# A nanobody at the loops and strands of an HSP20-like chaperone

A phenylalanine projected from a loop of the target, an HSP20-like chaperone from Chytridiomycota incertae sedis, near tryptophans and lysines. A nanobody of 118 residues was modelled against this surface. Every structure and binding verdict here came from computation, not experiment.

Target sequence: MLAPTVLWAQRTNEIFITIDLMDIENPTVNLTAEKLYFQGRSLGKDYEVELKFFNKIDPEASKQSITPRNAFFILIKEEKEKEYWPRLLEAKGKLHYLKTDFGRWKDEDDDDDVPNPMEGLDFSQVS

Starting nanobody: QVQLQESGGGLVQPGGSLRLSCIASGRTFSIDAMGWFRQVPGKERTFVSGIGLDDGDTYYVNSVKGRFTISRDRAKNTVYLQMNSLKPEDTAVYYCAALGGNRPPKYWGQGTQVTVSS

Computed backbone of the complex, before any changes:
Amino acid sequence: MLAPTVLWAQRTNEIFITIDLMDIENPTVNLTAEKLYFQGRSLGKDYEVELKFFNKIDPEASKQSITPRNAFFILIKEEKEKEYWPRLLEAKGKLHYLKTDFGRWKDEDDDDDVPNPMEGLDFSQVS
Amino acid sequence: QVQLQESGGGLVQPGGSLRLSCIASGRTFSIDAMGWFRQVPGKERTFVSGIGLDDGDTYYVNSVKGRFTISRDRAKNTVYLQMNSLKPEDTAVYYCAALGGNRPPKYWGQGTQVTVSS
């Protein structure tokens, strides 16, 4: 099992996560308040990742979209109108698979509320 | 705390080159990537290029691929942005940021002006 590249960015009330795999087959997604688990097959290889979050999200309000380009998640933070999370994951260390989604990045002082769409957009591919 | 110091901006003609530098100092063990963003007045700051300080992986926005090259000197916690074949649309204030995969961009420089004009 390989770890996929995971891109992420945040807003005041949301977290965006992209699993950077094309043409995902047989996906398994388990989302709880504390973690996102993903497993799937892409281009003949099997991938798996577990993201144990720094703080809690609301899985019932959160959305996902798996397309030929990627698996995209909009996760809703459980606590609203709080400062940005200091990191995505509970673990403090560096993680080789985890990258900043620069296309969706927004400074905390510039943040606006963003509607939670049914389908994900991948700004990292548009810029 | 991490402090970022940028240099290398200026005025050049279209087709010209500039090299930006950014030195990180302070508690640099807390960062694992550095990057460049740019801002045109009245618009949001946008990503230009980034580099992992440990792995050396590079990232570019499509509009600068083939023209800009980011590099690092890991021993000095310094990154460079070599900007070749500059166009008027590259005119902006360029900001250095310290960022990380598990951490959002948190530290910013003051910016350096790049102006591409005949």
């Amino acid at each position: 099992m390989l770890a996929p590249t995971v891109l992420w960015a945040q807003r005041t009330n949301e977290i965006f996560i992209t699993i950077d795999l094309m043409d995902i087959e047989n996906p398994t997604v388990n989302l709880t308040a504390e973690k996102l688990y993903f497993q799937g097959r892409s281009l003949g290889k099997d991938y798996e990742v577990e993201l144990k979050f720094f703080n809690k999200i609301d899985p019932e309000a959160s959305k996902q979209s798996i397309t030929p380009r990627n698996a995209f998640f909009i996760l809703i933070k459980e606590e609203k109108e709080k400062e940005y999370w200091p990191r995505l994951l509970e673990a403090k260390g560096k993680l080789h698979y985890l990258k900043t989604d620069f296309g969706r990045w927004k400074d905390e002082d510039d943040d606006d509320d963003v509607p939670n769409p049914m389908e994900g957009l991948d700004f990292s591919q548009v810029s | 705390q991490v402090q970022l110091q940028e240099s290398g901006g200026g005025l050049v003609q279209p087709g010209g080159s500039l090299r930006l530098s950014c030195i990180a100092s302070g508690r640099t063990f807390s960062i694992d990537a550095m990057g460049w963003f740019r801002q045109v007045p009245g618009k949001e700051r946008t990503f230009v290029s980034g580099i992992g300080l440990d792995d050396g992986d590079t990232y570019y926005v499509n509009s600068v691929k083939g023209r800009f090259t980011i590099s690092r000197d890991r021993a000095k916690n310094t990154v460079y942005l070599q900007m070749n074949s500059l166009k008027p649309e590259d005119t902006a204030v360029y900001y250095c940021a310290a960022l990380g995969g598990n951490r959002p961009p948190k530290y910013w420089g003051q910016g350096t002006q790049v102006t591409v004009s005949s």

Residues are numbered sequentially along each chain, not by an antibody scheme. Each mutant was made from the current lead, initially the starting nanobody, and compared with it.

## CDR3 and its neighbours

Due to L99G+G100E, the predicted interaction was severely undermined. The binder's L99 had rested against the target's F102, while its G100 grazed the target's T100. The mutant could not be placed reliably. Lost nonpolar contact or a crowded new charge could each have been responsible.

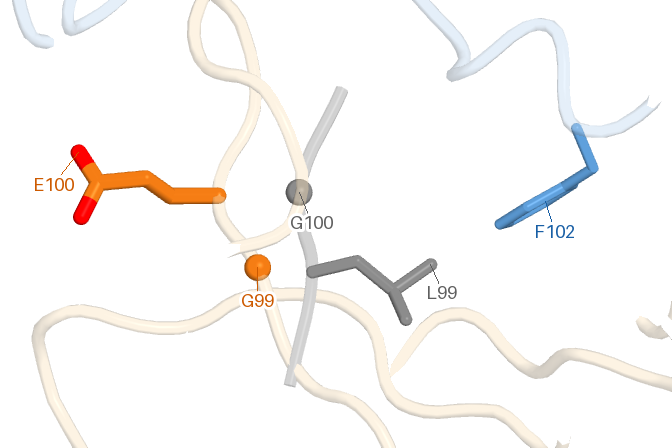
L99G+G100E laid onto the earlier pose near target F102, with old side chains gray, new ones orange and target residues blue. These views use one predicted model apiece and draw its polar contacts as dashes; only those that persist from model to model count as bonds in the text.

Computationally, the binder carrying Y59D+N102L bound unfavorably compared with the current lead. Its Y59 had hydrogen-bonded to target K99, and its N102 to the backbone of target L88, L89 and A91. Leucine's side chain cannot form such bonds, but with two edits and no dependable pose, the cause remained open.

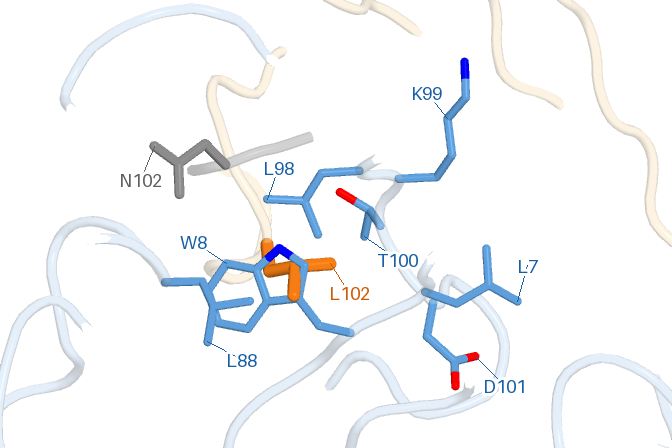
N102L laid onto the earlier pose, with target W8, L88, L98 and K99.

If N102I were made, binding would probably be compromised. This edit stood alone, and again no trustworthy pose emerged. Although target L89 and L98 offered nonpolar surroundings, the exposed backbone there apparently needed a polar partner.

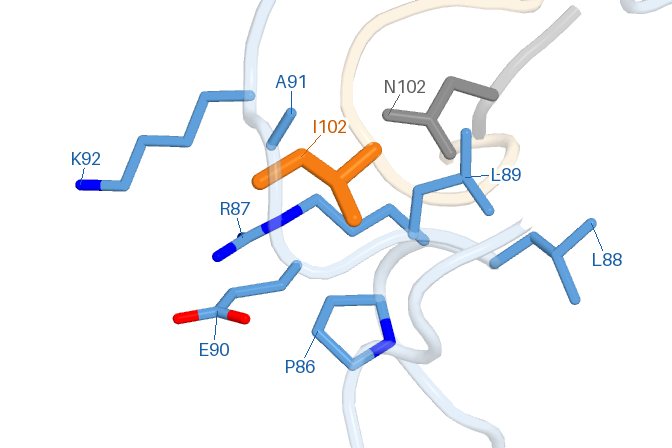
N102I laid onto the earlier pose, with target R87, L88, L89 and A91.

The L99W+R103E variant was predicted to be a far stronger binder and became the current lead. Binder W99 kept the contact with target F102 and added a hydrogen bond to target T100. Binder R103 had sat near the like-charged target R87, whereas E103 only skimmed that region. Either added contact or relieved repulsion might have explained the gain.

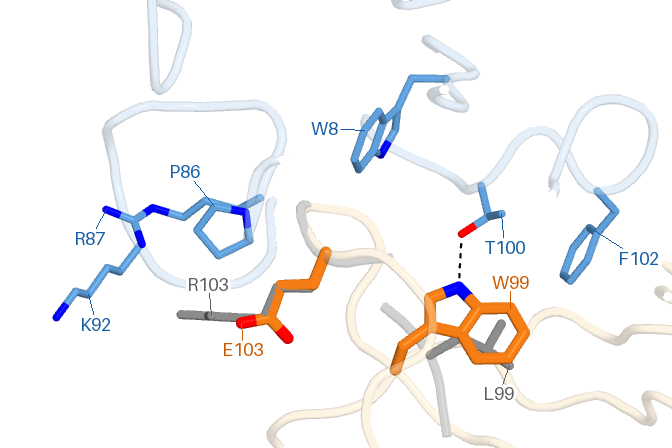
L99W+R103E, with target R87, T100 and F102.

Due to W99L, the modelled interaction was essentially undisturbed, and W99 was retained. Leucine lost the hydrogen bond but still lay against target T100 and F102. Since this mutant differed from the start only by R103E, that edit evidently supplied most of the earlier gain, probably by removing charge repulsion.

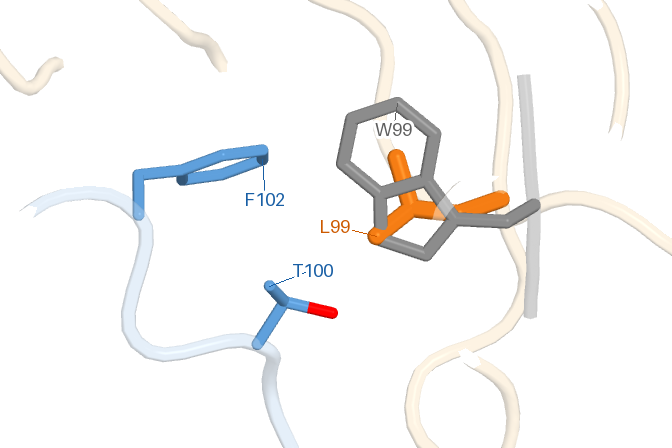
W99L, with target T100 and F102.

Computationally, the binder carrying D57F+P104G bound comparably to the current lead and was not adopted. In CDR2, D57 had lacked a steady partner, while F57 leaned on target K99. In CDR3, glycine gave up proline's packing against target W8 and P86. The pose shifted, and gains may have offset losses.

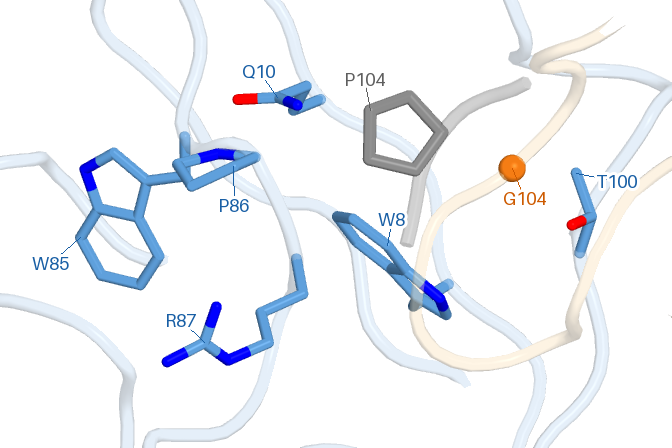
P104G, with target W8, P86 and T100.

If F29Y+N102Y were made, binding would probably be badly compromised. The backbone of F29, in CDR1, had hydrogen-bonded to target K94, and binder N102 had nestled among target L89, L95 and L98. No reliable pose remained. Tyrosine may have been too large at binder position 102, though F29Y could have contributed.

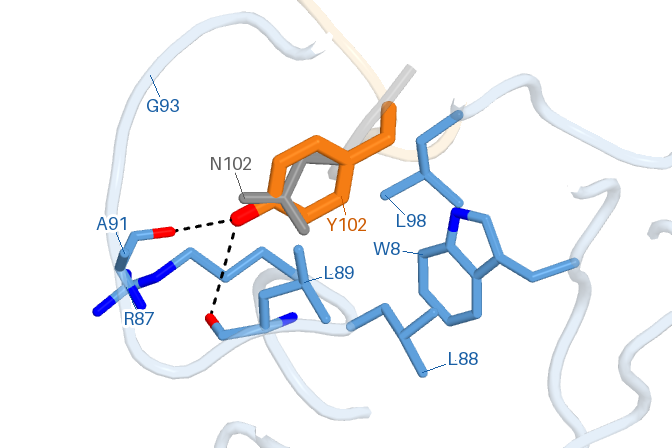
N102Y, with target L88, L89, A91 and L98.

The W99Y variant was a weaker binder in the prediction. Tyrosine still met target F102 but lost both the hydrogen bond and the packing at target T100. Leucine had managed without that bond, so the lost packing, or the added hydroxyl, seemed the likelier cause.

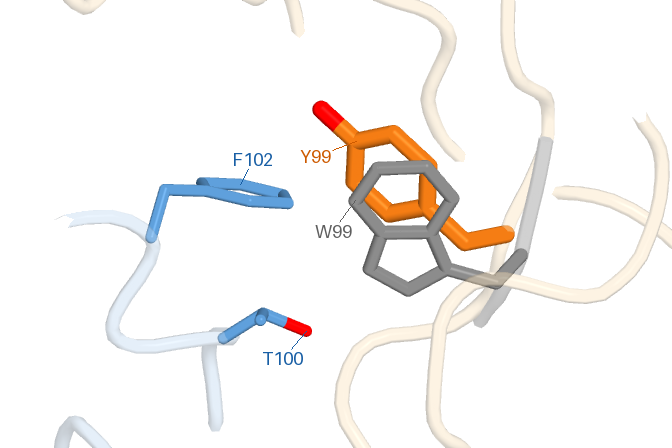
W99Y, with target T100 and F102.

Due to A33E+N102S, the predicted interaction was greatly undermined. CDR1 position 33 merely brushed target F102, as either alanine or glutamate. Binder S102 kept contact with target L98 but none of asparagine's hydrogen bonds, and the pose moved. Serine was plausibly too short, although the new charge may also have hurt.

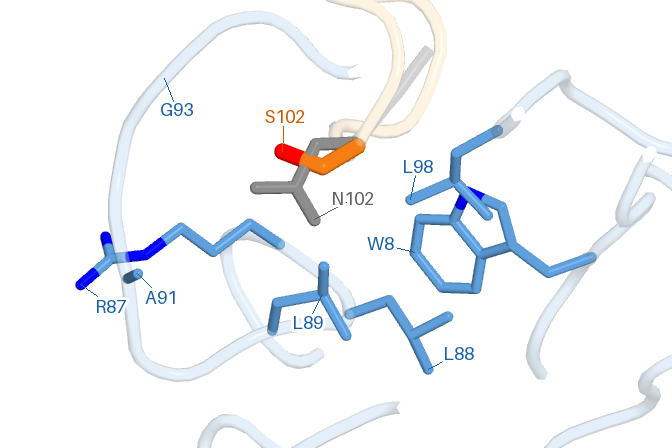
N102S, with target L88, L89, A91 and L98.

## The flanking loops and the CDR3 tip

Computationally, the binder carrying Y59H bound about as well as the current lead, which stayed. In CDR2, tyrosine had touched target F102 and G103, and histidine touched only F102. A smaller ring apparently sufficed.

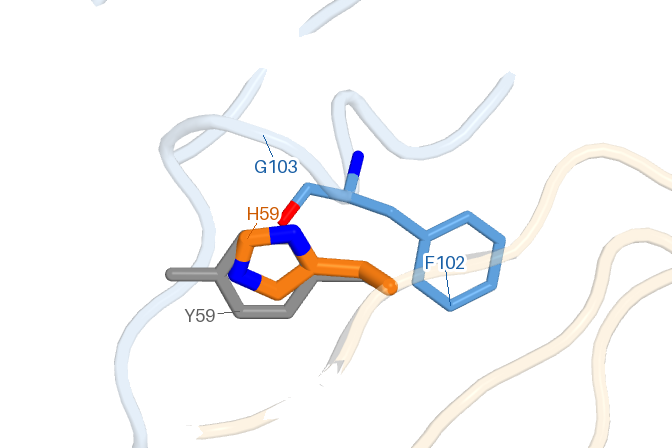
Y59H, with the old binder laid onto the new pose beside target F102 and G103.

If W99R+E103R were made, binding would probably be compromised. Binder R99 left target T100 and F102 for Y84, while binder R103 reached target Q10 and Y84. In this shifted pose, binder N102 lost its backbone pairing with target L88. Added positive charge likely suited this basic surface poorly.

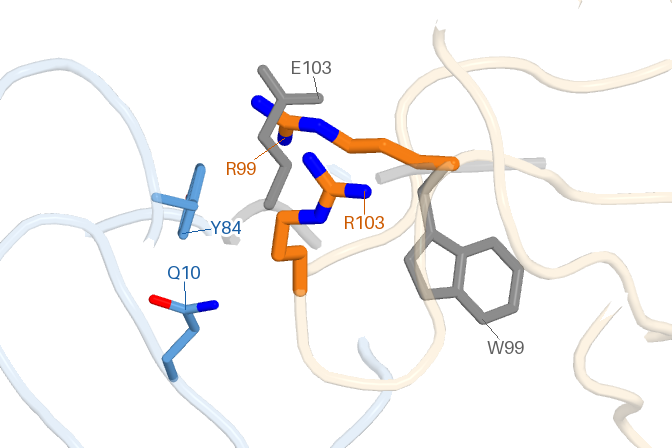
W99R+E103R, with the old binder laid onto the new pose beside target Q10 and Y84.

The I31V variant was computed to be an equivalent binder and was set aside. Both side chains, in CDR1, only grazed target K94. The pose shifted and binder W99 lost its hydrogen bond, again at no evident cost.

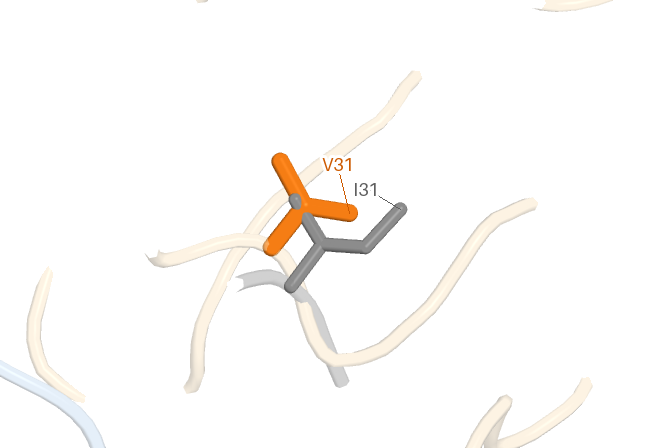
I31V, with no target residue close enough to be drawn.

Due to N102G, the modelled interaction was severely undermined, leaving no credible pose. Glycine removed the amide that had bonded to the backbone of target L88, L89, A91 and G93. As a lone edit that added no bulk, it suggested that the asparagine side chain itself anchored the loop.

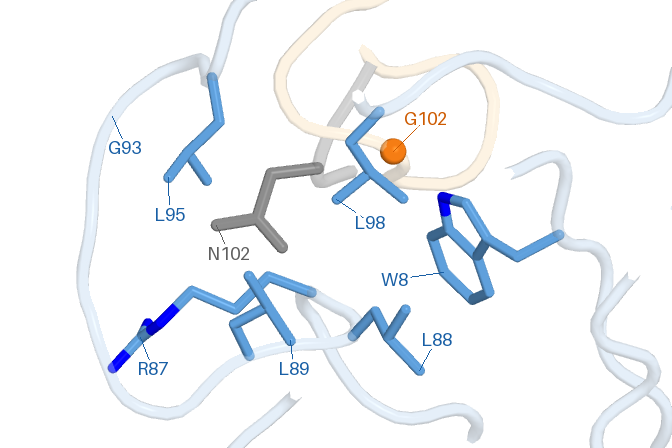
N102G laid onto the earlier pose, with target L88, L89, G93 and L98.

Computationally, the binder carrying N102Y+E103Y bound very unfavorably compared with the current lead. The edits replaced the anchoring amide and a lightly engaged glutamate with bulky rings, and the mutant could not be placed with confidence. Losing asparagine may have been enough, but the effects were not separated.

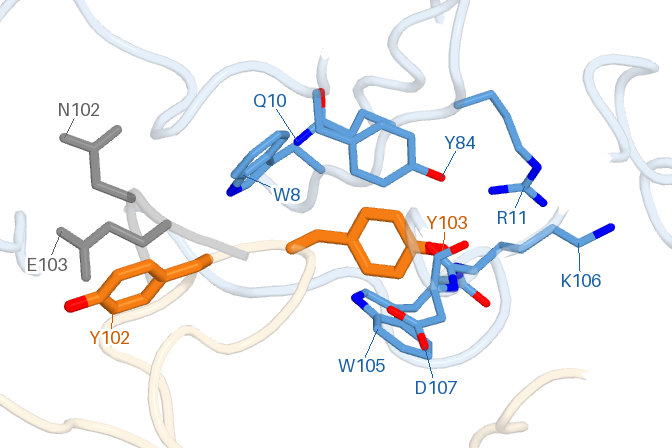
N102Y+E103Y laid onto the earlier pose, with target W8, Q10, Y84 and W105.

## The target's L98–T100 strand and W105

If G52Y+G101S were made, binding would probably be improved, and this mutant became the current lead. In CDR2, G52 had made no steady contact, whereas Y52 lay along target K99 and hydrogen-bonded to the backbone of target T100. Binder S101 preserved glycine's backbone bond to target W8 and added one to the backbone of target L98. Both hydroxyls seemed to satisfy free backbone groups on the strand, and neither edit could be credited alone.

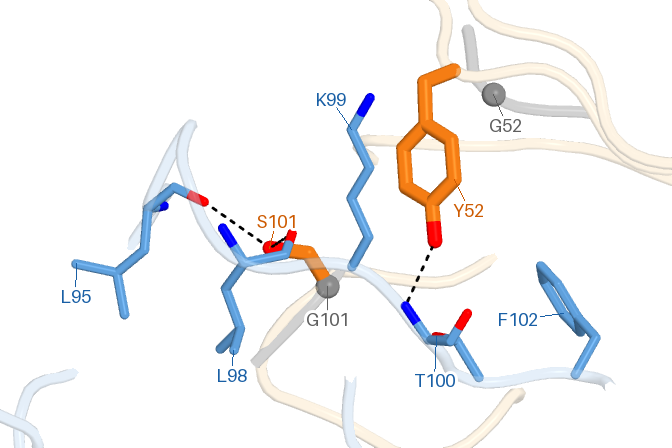
G52Y+G101S, with target L98, K99 and T100.

The P105A variant was predicted to be an equivalent binder and was not kept. Alanine, like proline, touched the target's W105, so the proline ring appeared dispensable at this end of CDR3.

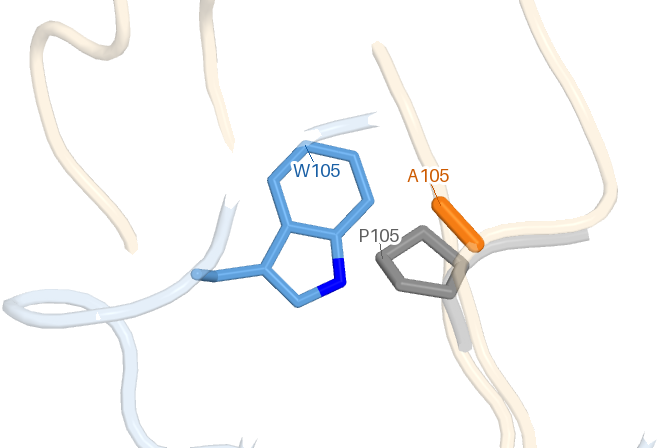
P105A, with target W105.

Due to S101Y+N102Q, the predicted interaction was greatly undermined. Binder Y101 turned to target K94 and H96, abandoning the bonds to target W8 and L98. Binder Q102 still hydrogen-bonded to the target loop but lost the backbone-to-backbone pairing with L88. The larger side chains may have pushed CDR3 out of register, with the blame unresolved.

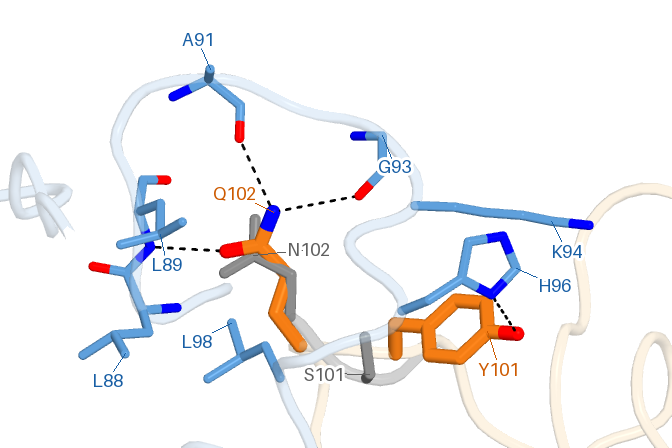
S101Y+N102Q, with target L88, K94, H96 and L98.

Computationally, the binder carrying P105V bound favorably compared with the current lead and replaced it. Valine met target W105, as proline and alanine had, while binder P104 moved from target W8 to P86. A branched side chain may have covered the indole better, though the contacts alone did not explain the gain.

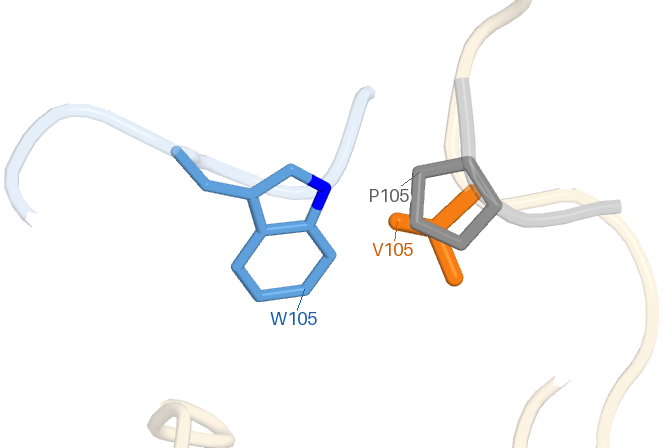
P105V, with target W105.

## The whole interface

The best design overall carried G52Y+L99W+G101S+R103E+P105V. It had a confidently modelled interface and was predicted to bind far better than the start.

Final nanobody: QVQLQESGGGLVQPGGSLRLSCIASGRTFSIDAMGWFRQVPGKERTFVSGIYLDDGDTYYVNSVKGRFTISRDRAKNTVYLQMNSLKPEDTAVYYCAAWGSNEPVKYWGQGTQVTVSS

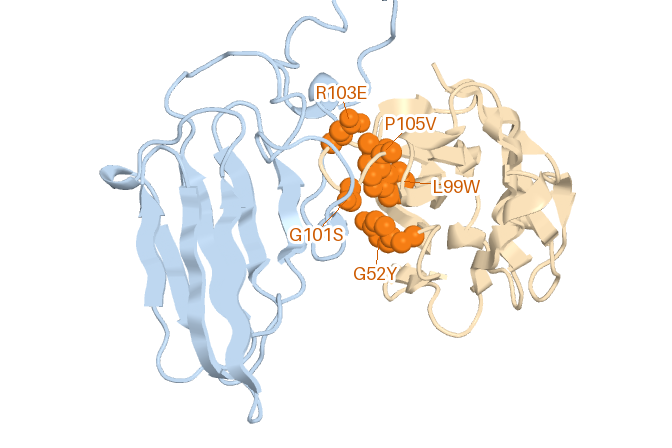
The final complex, with the target pale blue, the binder pale orange and side chains that differ from the start as orange spheres.

The predictions favored, above all, asparagine at binder position 102, bonding to the backbone of target L88, L89 and A91. Every mutant that replaced it fared worse, including the lone edits to isoleucine and glycine. At binder position 103, they preferred glutamate to arginine near target R87.

Elsewhere they favored nonpolar cover for the target's aromatic residues: tryptophan or leucine at binder position 99 against target F102, and valine at binder position 105 against target W105. Binder Y52 and S101 together supplied hydroxyls to the target's L98–T100 strand. In the final model, binder D32 and D54 paired with target K94, and binder D55 and D57 with target K99, though the value of these salt bridges was never isolated.

Conservative edits at binder positions 31 and 59 were tolerated. The predictions argued against tyrosine at binder position 99, added positive charge in CDR3, and any replacement of the anchoring asparagine.